The target was a DUF6916 family protein from Sphingomonas.

Target sequence: MADEKLVLEDFAPHVGTDFTIPRAESSDLVAFKLIDAKPLPHKPNFGDFRDPFQLVFRVADQDVQPQGLYRLSHPMMGDQDIFLVPAGRSEAGVDYCATFN

Starting minibinder sequence: MSELERLARELIAKGEALIETIDRILEEMERKGFDNTRIYFDLYGTRGEAKMFLENALDDEDIARQSIKLVEDNKVRVKMLYRQFKALQ

Computed backbone of the complex, before any changes:
């Protein structure tokens, strides 16, 4: 239900910006930079289903965070509960994917 | 064989088997005219996730372990979706 309200166009203007985790501990925020937002291939449907899309976030940290539901905060989008899966590690950090169907 | 190699082989084997299973179900649903249903759409998305896990995990142990867990979770989801499809018939 809540996931069906979000569409690619909600995120696309914010590519290049940081989403942050509200800290359970008292010190640091973790920045998840939205580095890509793109449509996914899909079959045509008769209009009741949302077009699928994918987001890629990058965290500039070599530690791989566990997959799971993260509450990401953004100045323009507010708090969004997004299920993230680690998708790659590089010198730039760890990339995480979210898939919306 | 290294631990990474062991994990990668497990992920590939399980992921490819899952994708093959999904493809068989999608083909059955297409033959029977159920390719415009929410169940079909969800199976198609699950297939895409499984392909992503295979592409993402081959050179990092922590990512490979998490991807194997995700493949197992997706297998449960595929079984549930197939049961729902059978209930429509």
């Amino acid at each position: 239900m809540a996931d069906e309200k979000l569409v690619l166009e909600d995120f696309a203007p914010h590519v290049g910006t940081d989403f942050t985790i509200p800290r359970a501990e008292s010190s640091d925020l973790v920045a998840f930079k939205l580095i890509d937002a793109k449509p996914l291939p899909h079959k045509p449907n008769f209009g009741d289903f949302r077009d699928p899309f994918q987001l890629v976030f990058r965290v500039a940290d070599q530690d791989v965070q566990p997959q799971g539901l993260y509450r990401l905060s953004h100045p323009m989008m507010g708090d969004q509960d997004i299920f993230l899966v680690p998708a790659g590690r590089s010198e730039a950090g760890v990339d995480y994917c979210a898939t919306f169907n | 064989m290294s631990e990474l190699e062991r994990l990668a082989r497990e992920l590939i084997a399980k992921g490819e088997a899952l994708i093959e299973t999904i493809d068989r179900i999608l083909e059955e649903m297409e033959r029977k005219g159920f390719d415009n249903t929410r169940i079909y759409f969800d199976l198609y998305g699950t297939r895409g996730e499984a392909k992503m896990f295979l592409e993402n995990a081959l050179d990092d142990e922590d990512i490979a372990r998490q991807s194997i867990k995700l493949v197992e979770d997706n297998k449960v989801r595929v079984k549930m979706l197939y049961r729902q499809f059978k209930a429509l018939q």

All structures and effects on binding were predicted by a computational model, not measured.

## Design 1: R38V+D62W

The starting minibinder served as the first template, the best design so far on which mutations were made. Its R38, in helix 2, lay against target F49, and its D62, in helix 3, against target V64. With R38V+D62W, the design ranked lower. The model could not place this variant reliably, so its contacts were unknown, and either mutation or both could have been responsible.

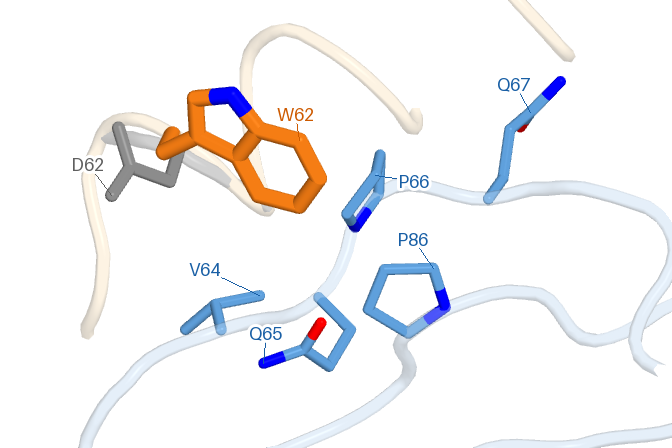
Binder mutation D62W is shown with the old side chain in gray, the new one in orange, and target V64, Q65, P66, Q67 and P86 in blue. Throughout, dashed lines are the polar contacts of just the one model drawn; only those that persist from model to model count as bonds in the text.

## Design 2: R38I

R38I changed only the binder arginine that rested on target F49. Predicted binding was weaker, and no dependable structure of the complex emerged. Arginine can lay its long chain and flat, charged tip against an aromatic ring, an arrangement that a shorter, branched isoleucine may have been unable to reproduce.

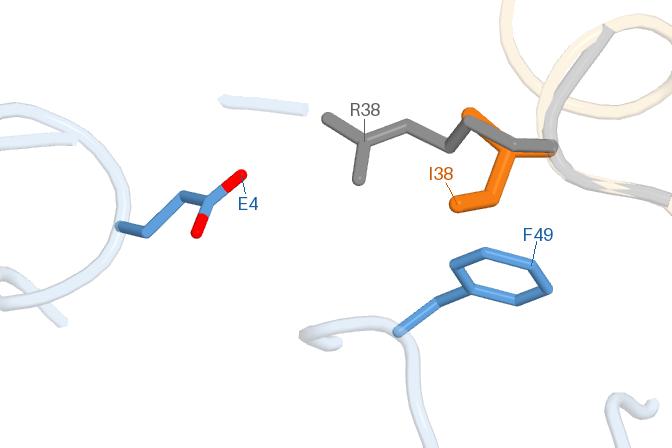
R38I, laid onto the template's pose, is shown with target E4 and F49.

## Design 3: Q66T

In helix 3, binder Q66 packed against target P66 and P86 and hydrogen-bonded to the backbone of target Q67. Q66T was predicted to be damaging. The variant's placement was uncertain, but threonine, although still polar, was probably too short to reach the backbone while covering the prolines.

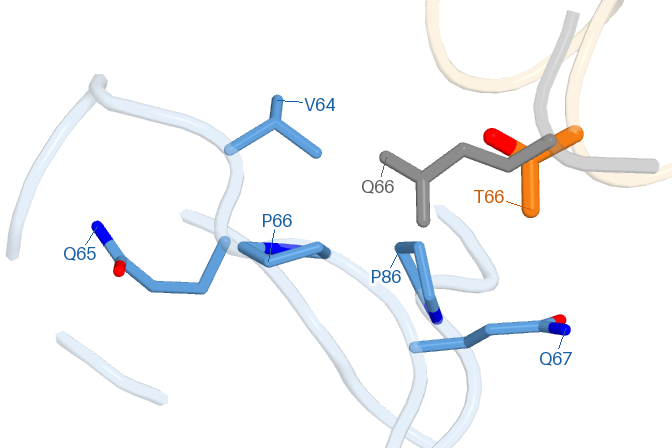
Q66T is shown with target V64, Q65, P66, Q67 and P86.

## Design 4: Y40E

Y40E put an acid in helix 2, where the binder's tyrosine had leaned on target K43. The design ranked about level with the template and was not carried forward. E40 kept the packing against K43 and added a salt bridge to it, while binder F41 lost contact with target P52. The gain and loss may have offset each other, or the ion pair may have been worth little in competition with water.

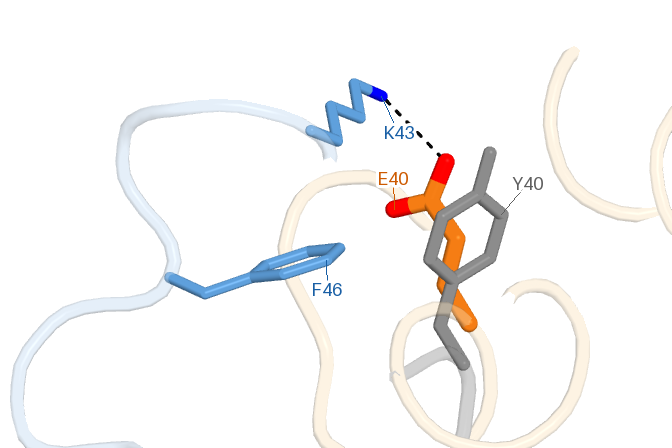
Y40E appears alongside target K43 and F46.

## Design 5: R38E

R38E reversed the charge of the binder residue beside target F49. This variant was predicted to bind worse, and its contacts could not be assigned with confidence. The face of an aromatic ring generally favors a cation over an anion, which may have made glutamate a poor substitute.

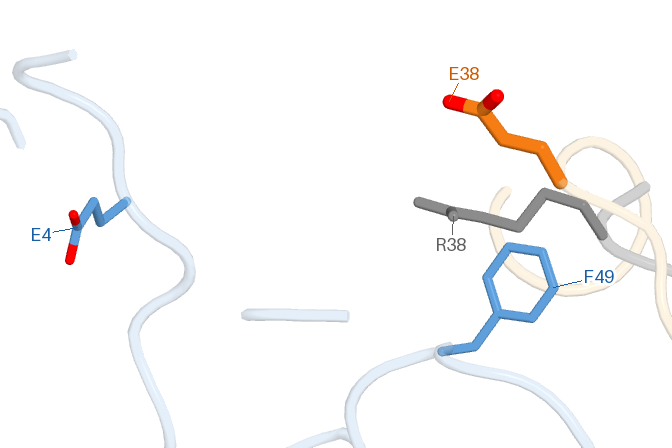
R38E is drawn with target E4 and F49.

## Design 6: T37Y+N56I

Binder T37, in the loop before helix 2, only grazed target F49, while N56, within that helix, packed against target A87. The combination T37Y+N56I ranked lower than the template. Both mutations added hydrophobic bulk, but without a trustworthy pose the contacts offered no explanation, and neither could be singled out.

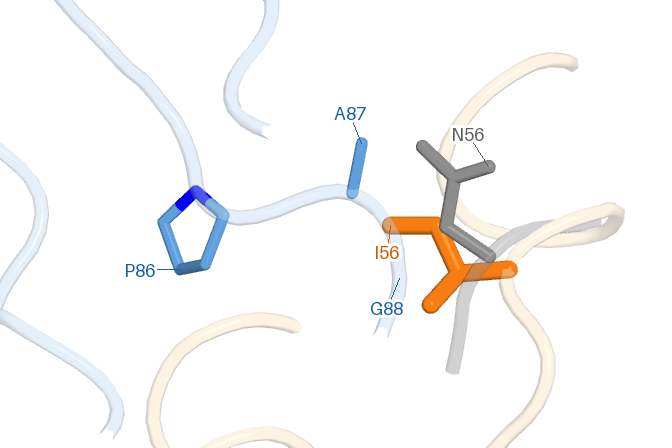
N56I, superimposed on the template's pose, is shown with target P86, A87 and G88.

## Design 7: R38V

R38V, this time alone, shortened the binder side chain that met target F49. Predicted binding was weaker, with no reliable placement on the target. Like isoleucine, valine probably lacked the reach or charge to engage the ring. This mutation could therefore have accounted for the direction of design 1, although the effect of D62W remained unknown.

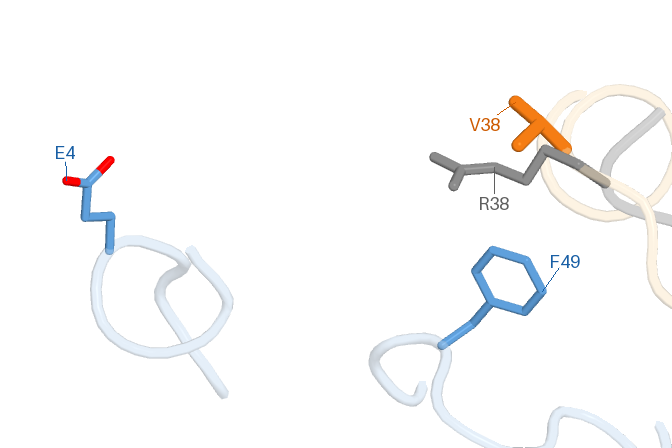
R38V is shown with target E4 and F49.

## Design 8: D73N

D73N removed the charge from a binder residue in helix 3 that only brushed target Q67. The mutation was predicted to be tolerated, but brought no clear gain, and the template kept D73. N73 made no consistent contact with the target, suggesting that this position contributed little in the starting complex.

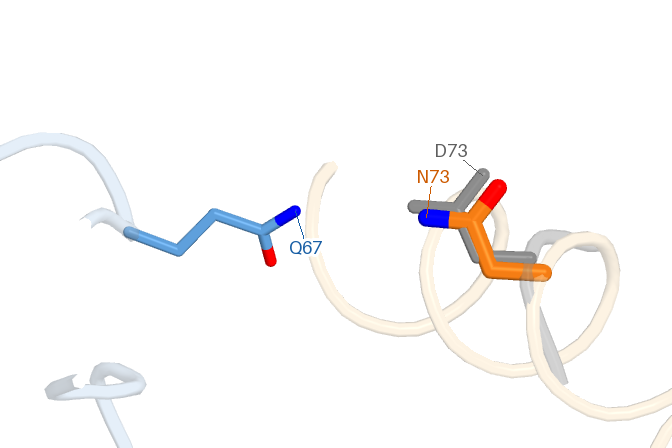
D73N appears with target Q67.

## Design 9: E30Y

From helix 1, binder E30 formed a salt bridge with target K43. The E30Y variant ranked lower. Its binding geometry was unresolved, but losing the attraction to the lysine was a plausible cause, since tyrosine normally carries no charge.

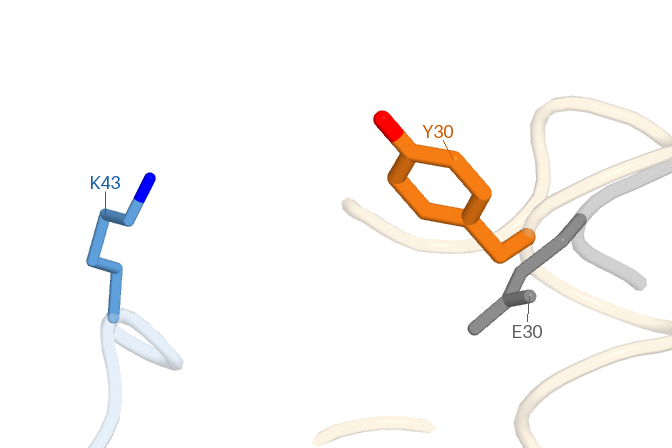
E30Y is drawn with target K43.

## Design 10: R38Q

R38Q replaced the binder arginine on target F49 with a fairly long, neutral, polar residue. It was predicted to be damaging, and the model settled on no convincing pose. With valine, isoleucine, glutamate and glutamine all ranking below arginine, the position appeared to need arginine's length, its positive tip, or both.

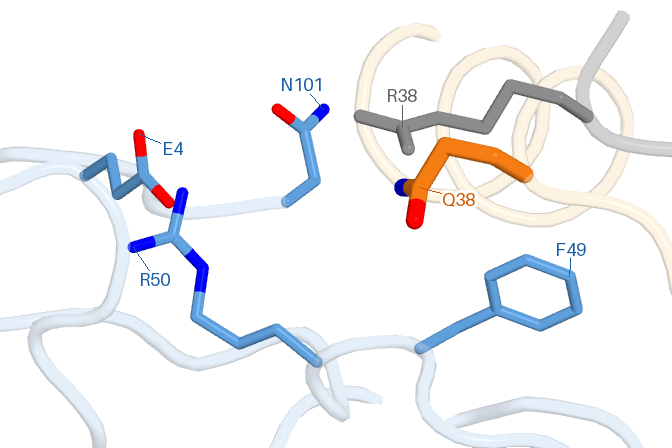
R38Q is shown with target E4, F49, R50 and N101.

## Design 11: L70F

Binder L70, in helix 3, sat against target Q67 and V85. With L70F, predicted binding was much stronger, and this design became the template.

F70 packed against V85, on a target strand, and no longer against Q67. Contacts also appeared elsewhere: binder Y40 met target F46, binder D60 packed against target R89, and binder D62 formed a salt bridge with that arginine. The broad ring may have fitted the hydrophobic strand surface better than leucine and helped seat the whole binder, showing how one mutation can act beyond its neighbors.

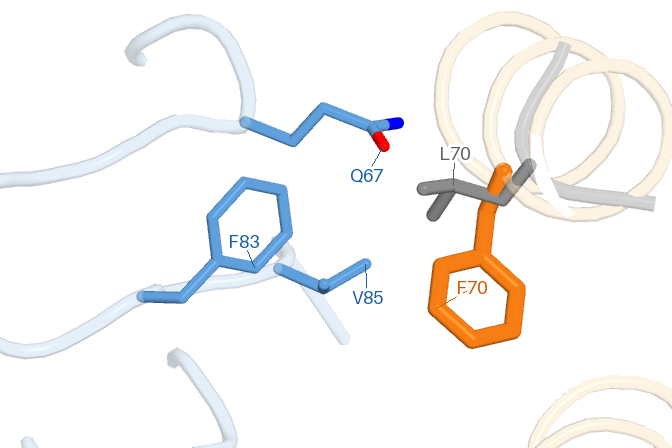
L70F is shown with target Q67, F83 and V85.

## Design 12: F41L

In the new template, binder F41 in helix 2 contacted target F46, F49 and N101. F41L ranked higher and was carried forward together with L70F. Leucine touched the same residues, so the contacts alone did not explain the gain. A smaller, more flexible hydrophobic side chain may simply have fitted among these loop residues with less strain.

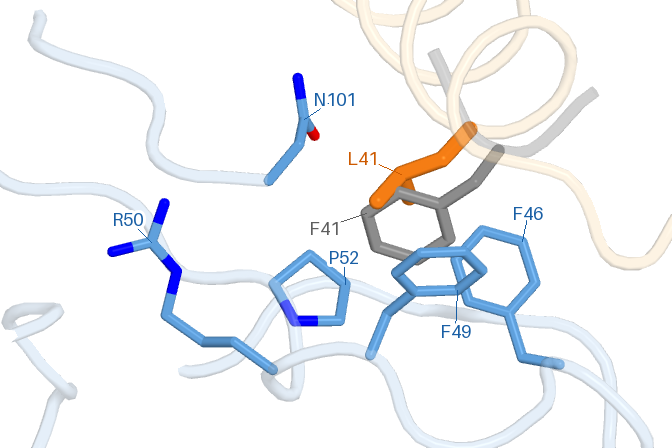
F41L appears with target F46, F49, R50, P52 and N101.

## Design 13: E49R+D62P

Binder E49, in helix 2, packed against target T99 and hydrogen-bonded to it. Binder D62, in helix 3, touched target V64 and paired with target R89. The E49R+D62P design was predicted to bind far worse, and it could not be positioned with confidence.

Arginine could not stand in for glutamate as a hydrogen-bond acceptor, while proline removed the charge facing R89 and restricted the backbone. Either change might have disrupted the interface, and their effects could not be separated.

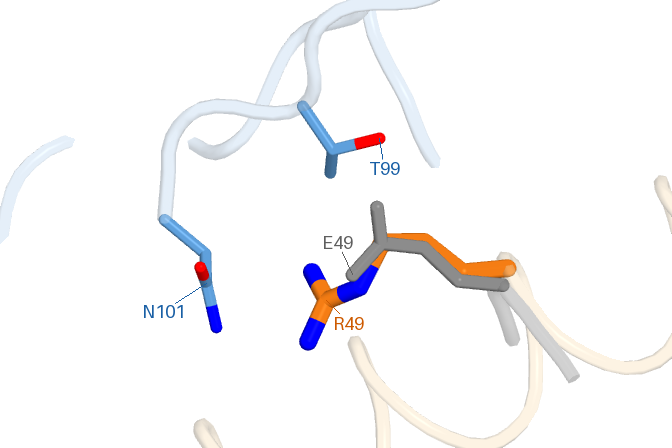
E49R is drawn with target T99 and N101.

## Design 14: G45Y+F53L

Both mutations in G45Y+F53L lay in binder helix 2. G45 had scarcely reached target N101, whereas F53 rested on target V85 and A87. The pair was predicted to be advantageous and joined F41L and L70F in the template.

Y45 packed against target L40, P52 and N101 and hydrogen-bonded to the backbone of target P41 and K43. L53 retained the contacts with V85 and A87. Binder D42 gained a hydrogen bond to target N101, as did the backbone of binder F70 to target Q67. Meanwhile, binder Y40 lost its packing against target F46, and binder L41 its packing against N101. Tyrosine plausibly filled space that glycine had left empty, but neither mutation was tested alone, so the gain belonged to the pair.

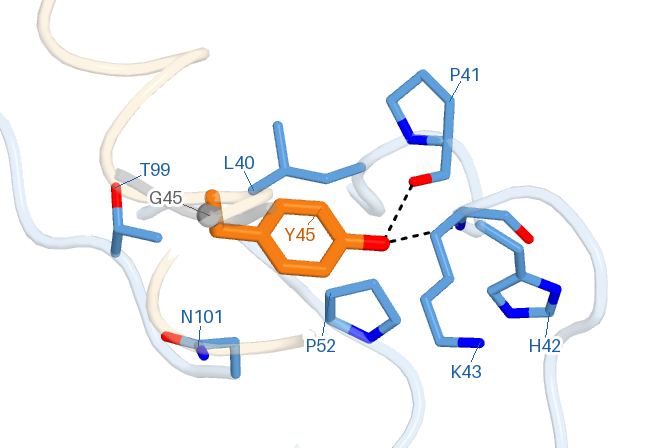
G45Y is shown with target L40, P41, H42, K43, P52, T99 and N101.

## Design 15: D42K+E49Q

D42K+E49Q replaced two acids in binder helix 2: D42, hydrogen-bonded to target N101, and E49, bonded to and packed against target T99. The design ranked far lower.

Q49 preserved the contacts with T99, but K42 found no stable partner. Hydrogen bonds were also lost from binder R38 to the target N101 backbone, and from binder D73 and the F70 backbone to target Q67, although the backbone of binder Q66 gained one to Q67. This pattern suggested a disturbance around N101 that spread along the interface. The loss of negative charge at either position could also have mattered.

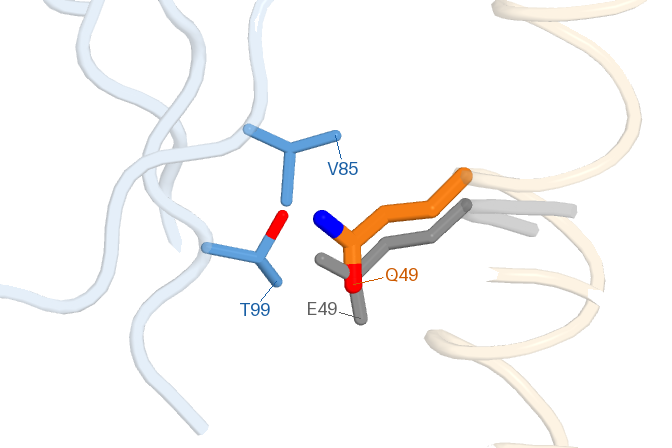
E49Q appears with target V85 and T99.

## Design 16: N56Y

By this stage, binder N56 in helix 2 made only glancing contact with target A87. N56Y weakened predicted binding. The tyrosine engaged A87 no more closely, and the hydrogen bond between the binder F70 backbone and target Q67 disappeared. The added bulk seemed to earn no packing and may have nudged the neighboring helix.

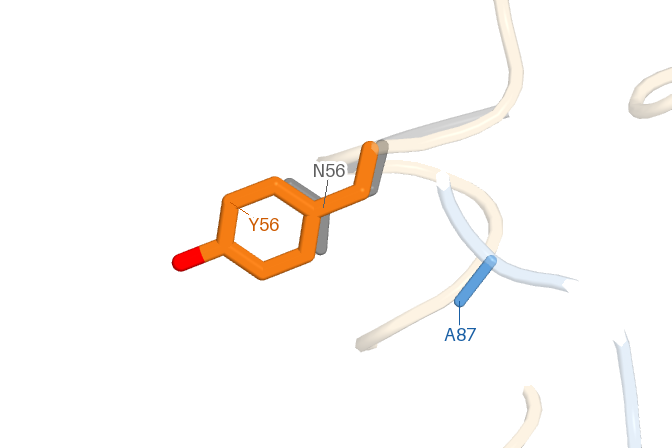
N56Y is drawn with target A87.

## Design 17: T37K

T37K placed a long, positive side chain in the binder loop, where threonine had lightly touched target F49. The variant was predicted to bind worse. Yet K37 packed against F49 and hydrogen-bonded to the backbone of target N45, so the contacts did not account for the result. One possibility was that restraining a flexible lysine and stripping away its water cost more than these interactions returned.

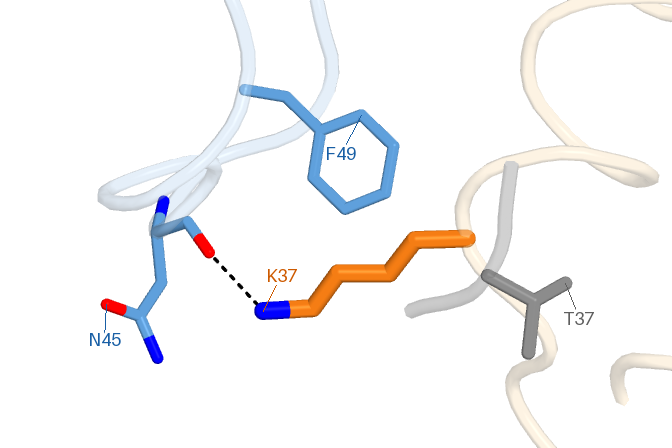
T37K is shown with target N45 and F49.

## Design 18: Y45R+D60Q

Binder Y45 lay against target L40, P52 and N101 and bonded to the backbone of P41 and K43. Binder D60, in the loop before helix 3, formed a salt bridge with target R89. For Y45R+D60Q, predicted binding was far weaker, and no reliable complex was obtained. Putting a charge against a largely nonpolar patch and removing an ion pair were both plausible causes, in unknown proportions.

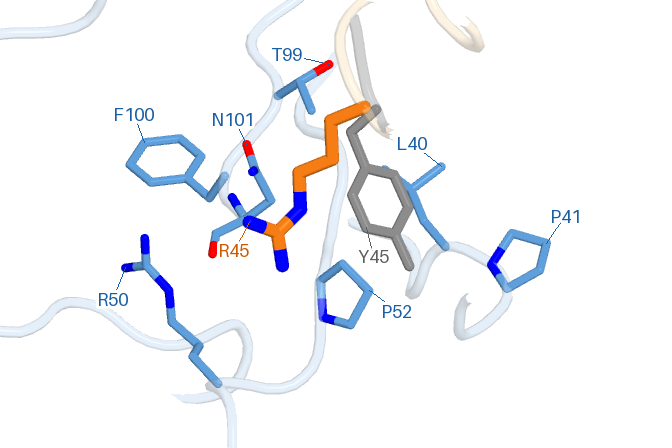
Y45R, overlaid on the template's pose, is shown with target L40, P41, R50, P52, T99, F100 and N101.

## Design 19: N36D

N36D introduced a negative charge at a binder loop residue that hydrogen-bonded to target K43. The ranking was essentially unchanged, and the template was retained. D36 lost that bond and only skimmed target K43, N45 and F49. The bond may have been worth little, or a looser attraction to the lysine may have compensated.

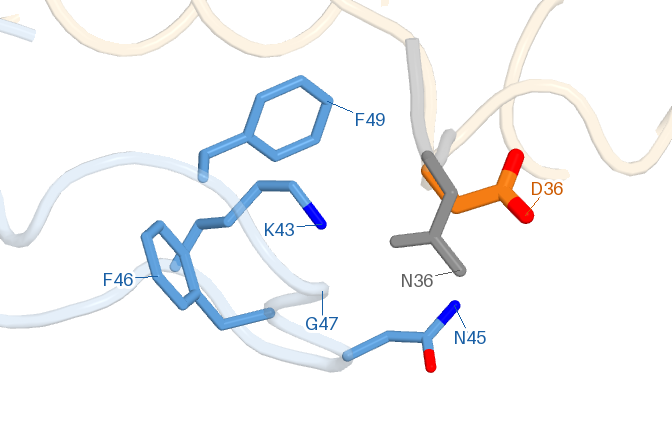
N36D appears with target K43, N45, F46, G47 and F49.

## The final design and what the predictions favored

Design 14 was the best overall. It carried F41L+G45Y+F53L+L70F, ranked far higher than the starting minibinder and had a confidently predicted interface.

Final sequence: MSELERLARELIAKGEALIETIDRILEEMERKGFDNTRIYLDLYYTRGEAKMLLENALDDEDIARQSIKFVEDNKVRVKMLYRQFKALQ

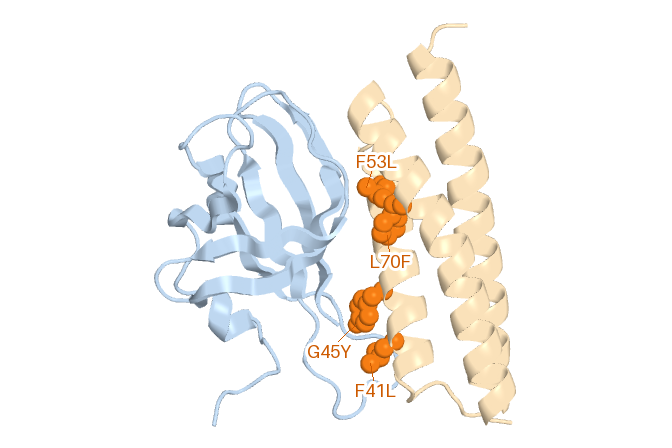
The whole final complex is shown with the target in pale blue, the binder in pale orange and the side chains that differ from the start as orange spheres.

Along the target's strands, the predictions favored hydrophobic packing. Binder F70 covered V85, L53 met V85 and A87, M52 met C97, and I63 lay along P86 to R89. Phenylalanine in place of leucine at position 70 gave the clearest single gain. Beside the target loop carrying F49 the preference was reversed, with leucine favored over phenylalanine at binder position 41. Tyrosine at 45, favored together with leucine at 53, combined packing against target L40 and P52 with hydrogen bonds to the target backbone.

Around this packing, the predictions favored polar residues of suitable reach and charge. On the starting binder, these were arginine at 38 for target F49, glutamine at 66 for the target Q67 backbone, and glutamate at 30 for target K43. The best design also kept binder D42 and E49 facing target N101 and T99, and binder D60 and D62 facing target R89, although these acids were only ever changed in double mutants.

The changes to avoid, by these predictions, were shortening binder R38 or Q66, enlarging T37 or N56, and the combinations that put a positive charge at 42, 45 or 49 while removing an acid elsewhere. Y40E, D73N and N36D were tolerated without benefit. An added salt bridge or hydrogen bond did not by itself ensure stronger predicted binding, and the favored designs refined their hydrophobic fit while keeping the surrounding polar residues in place.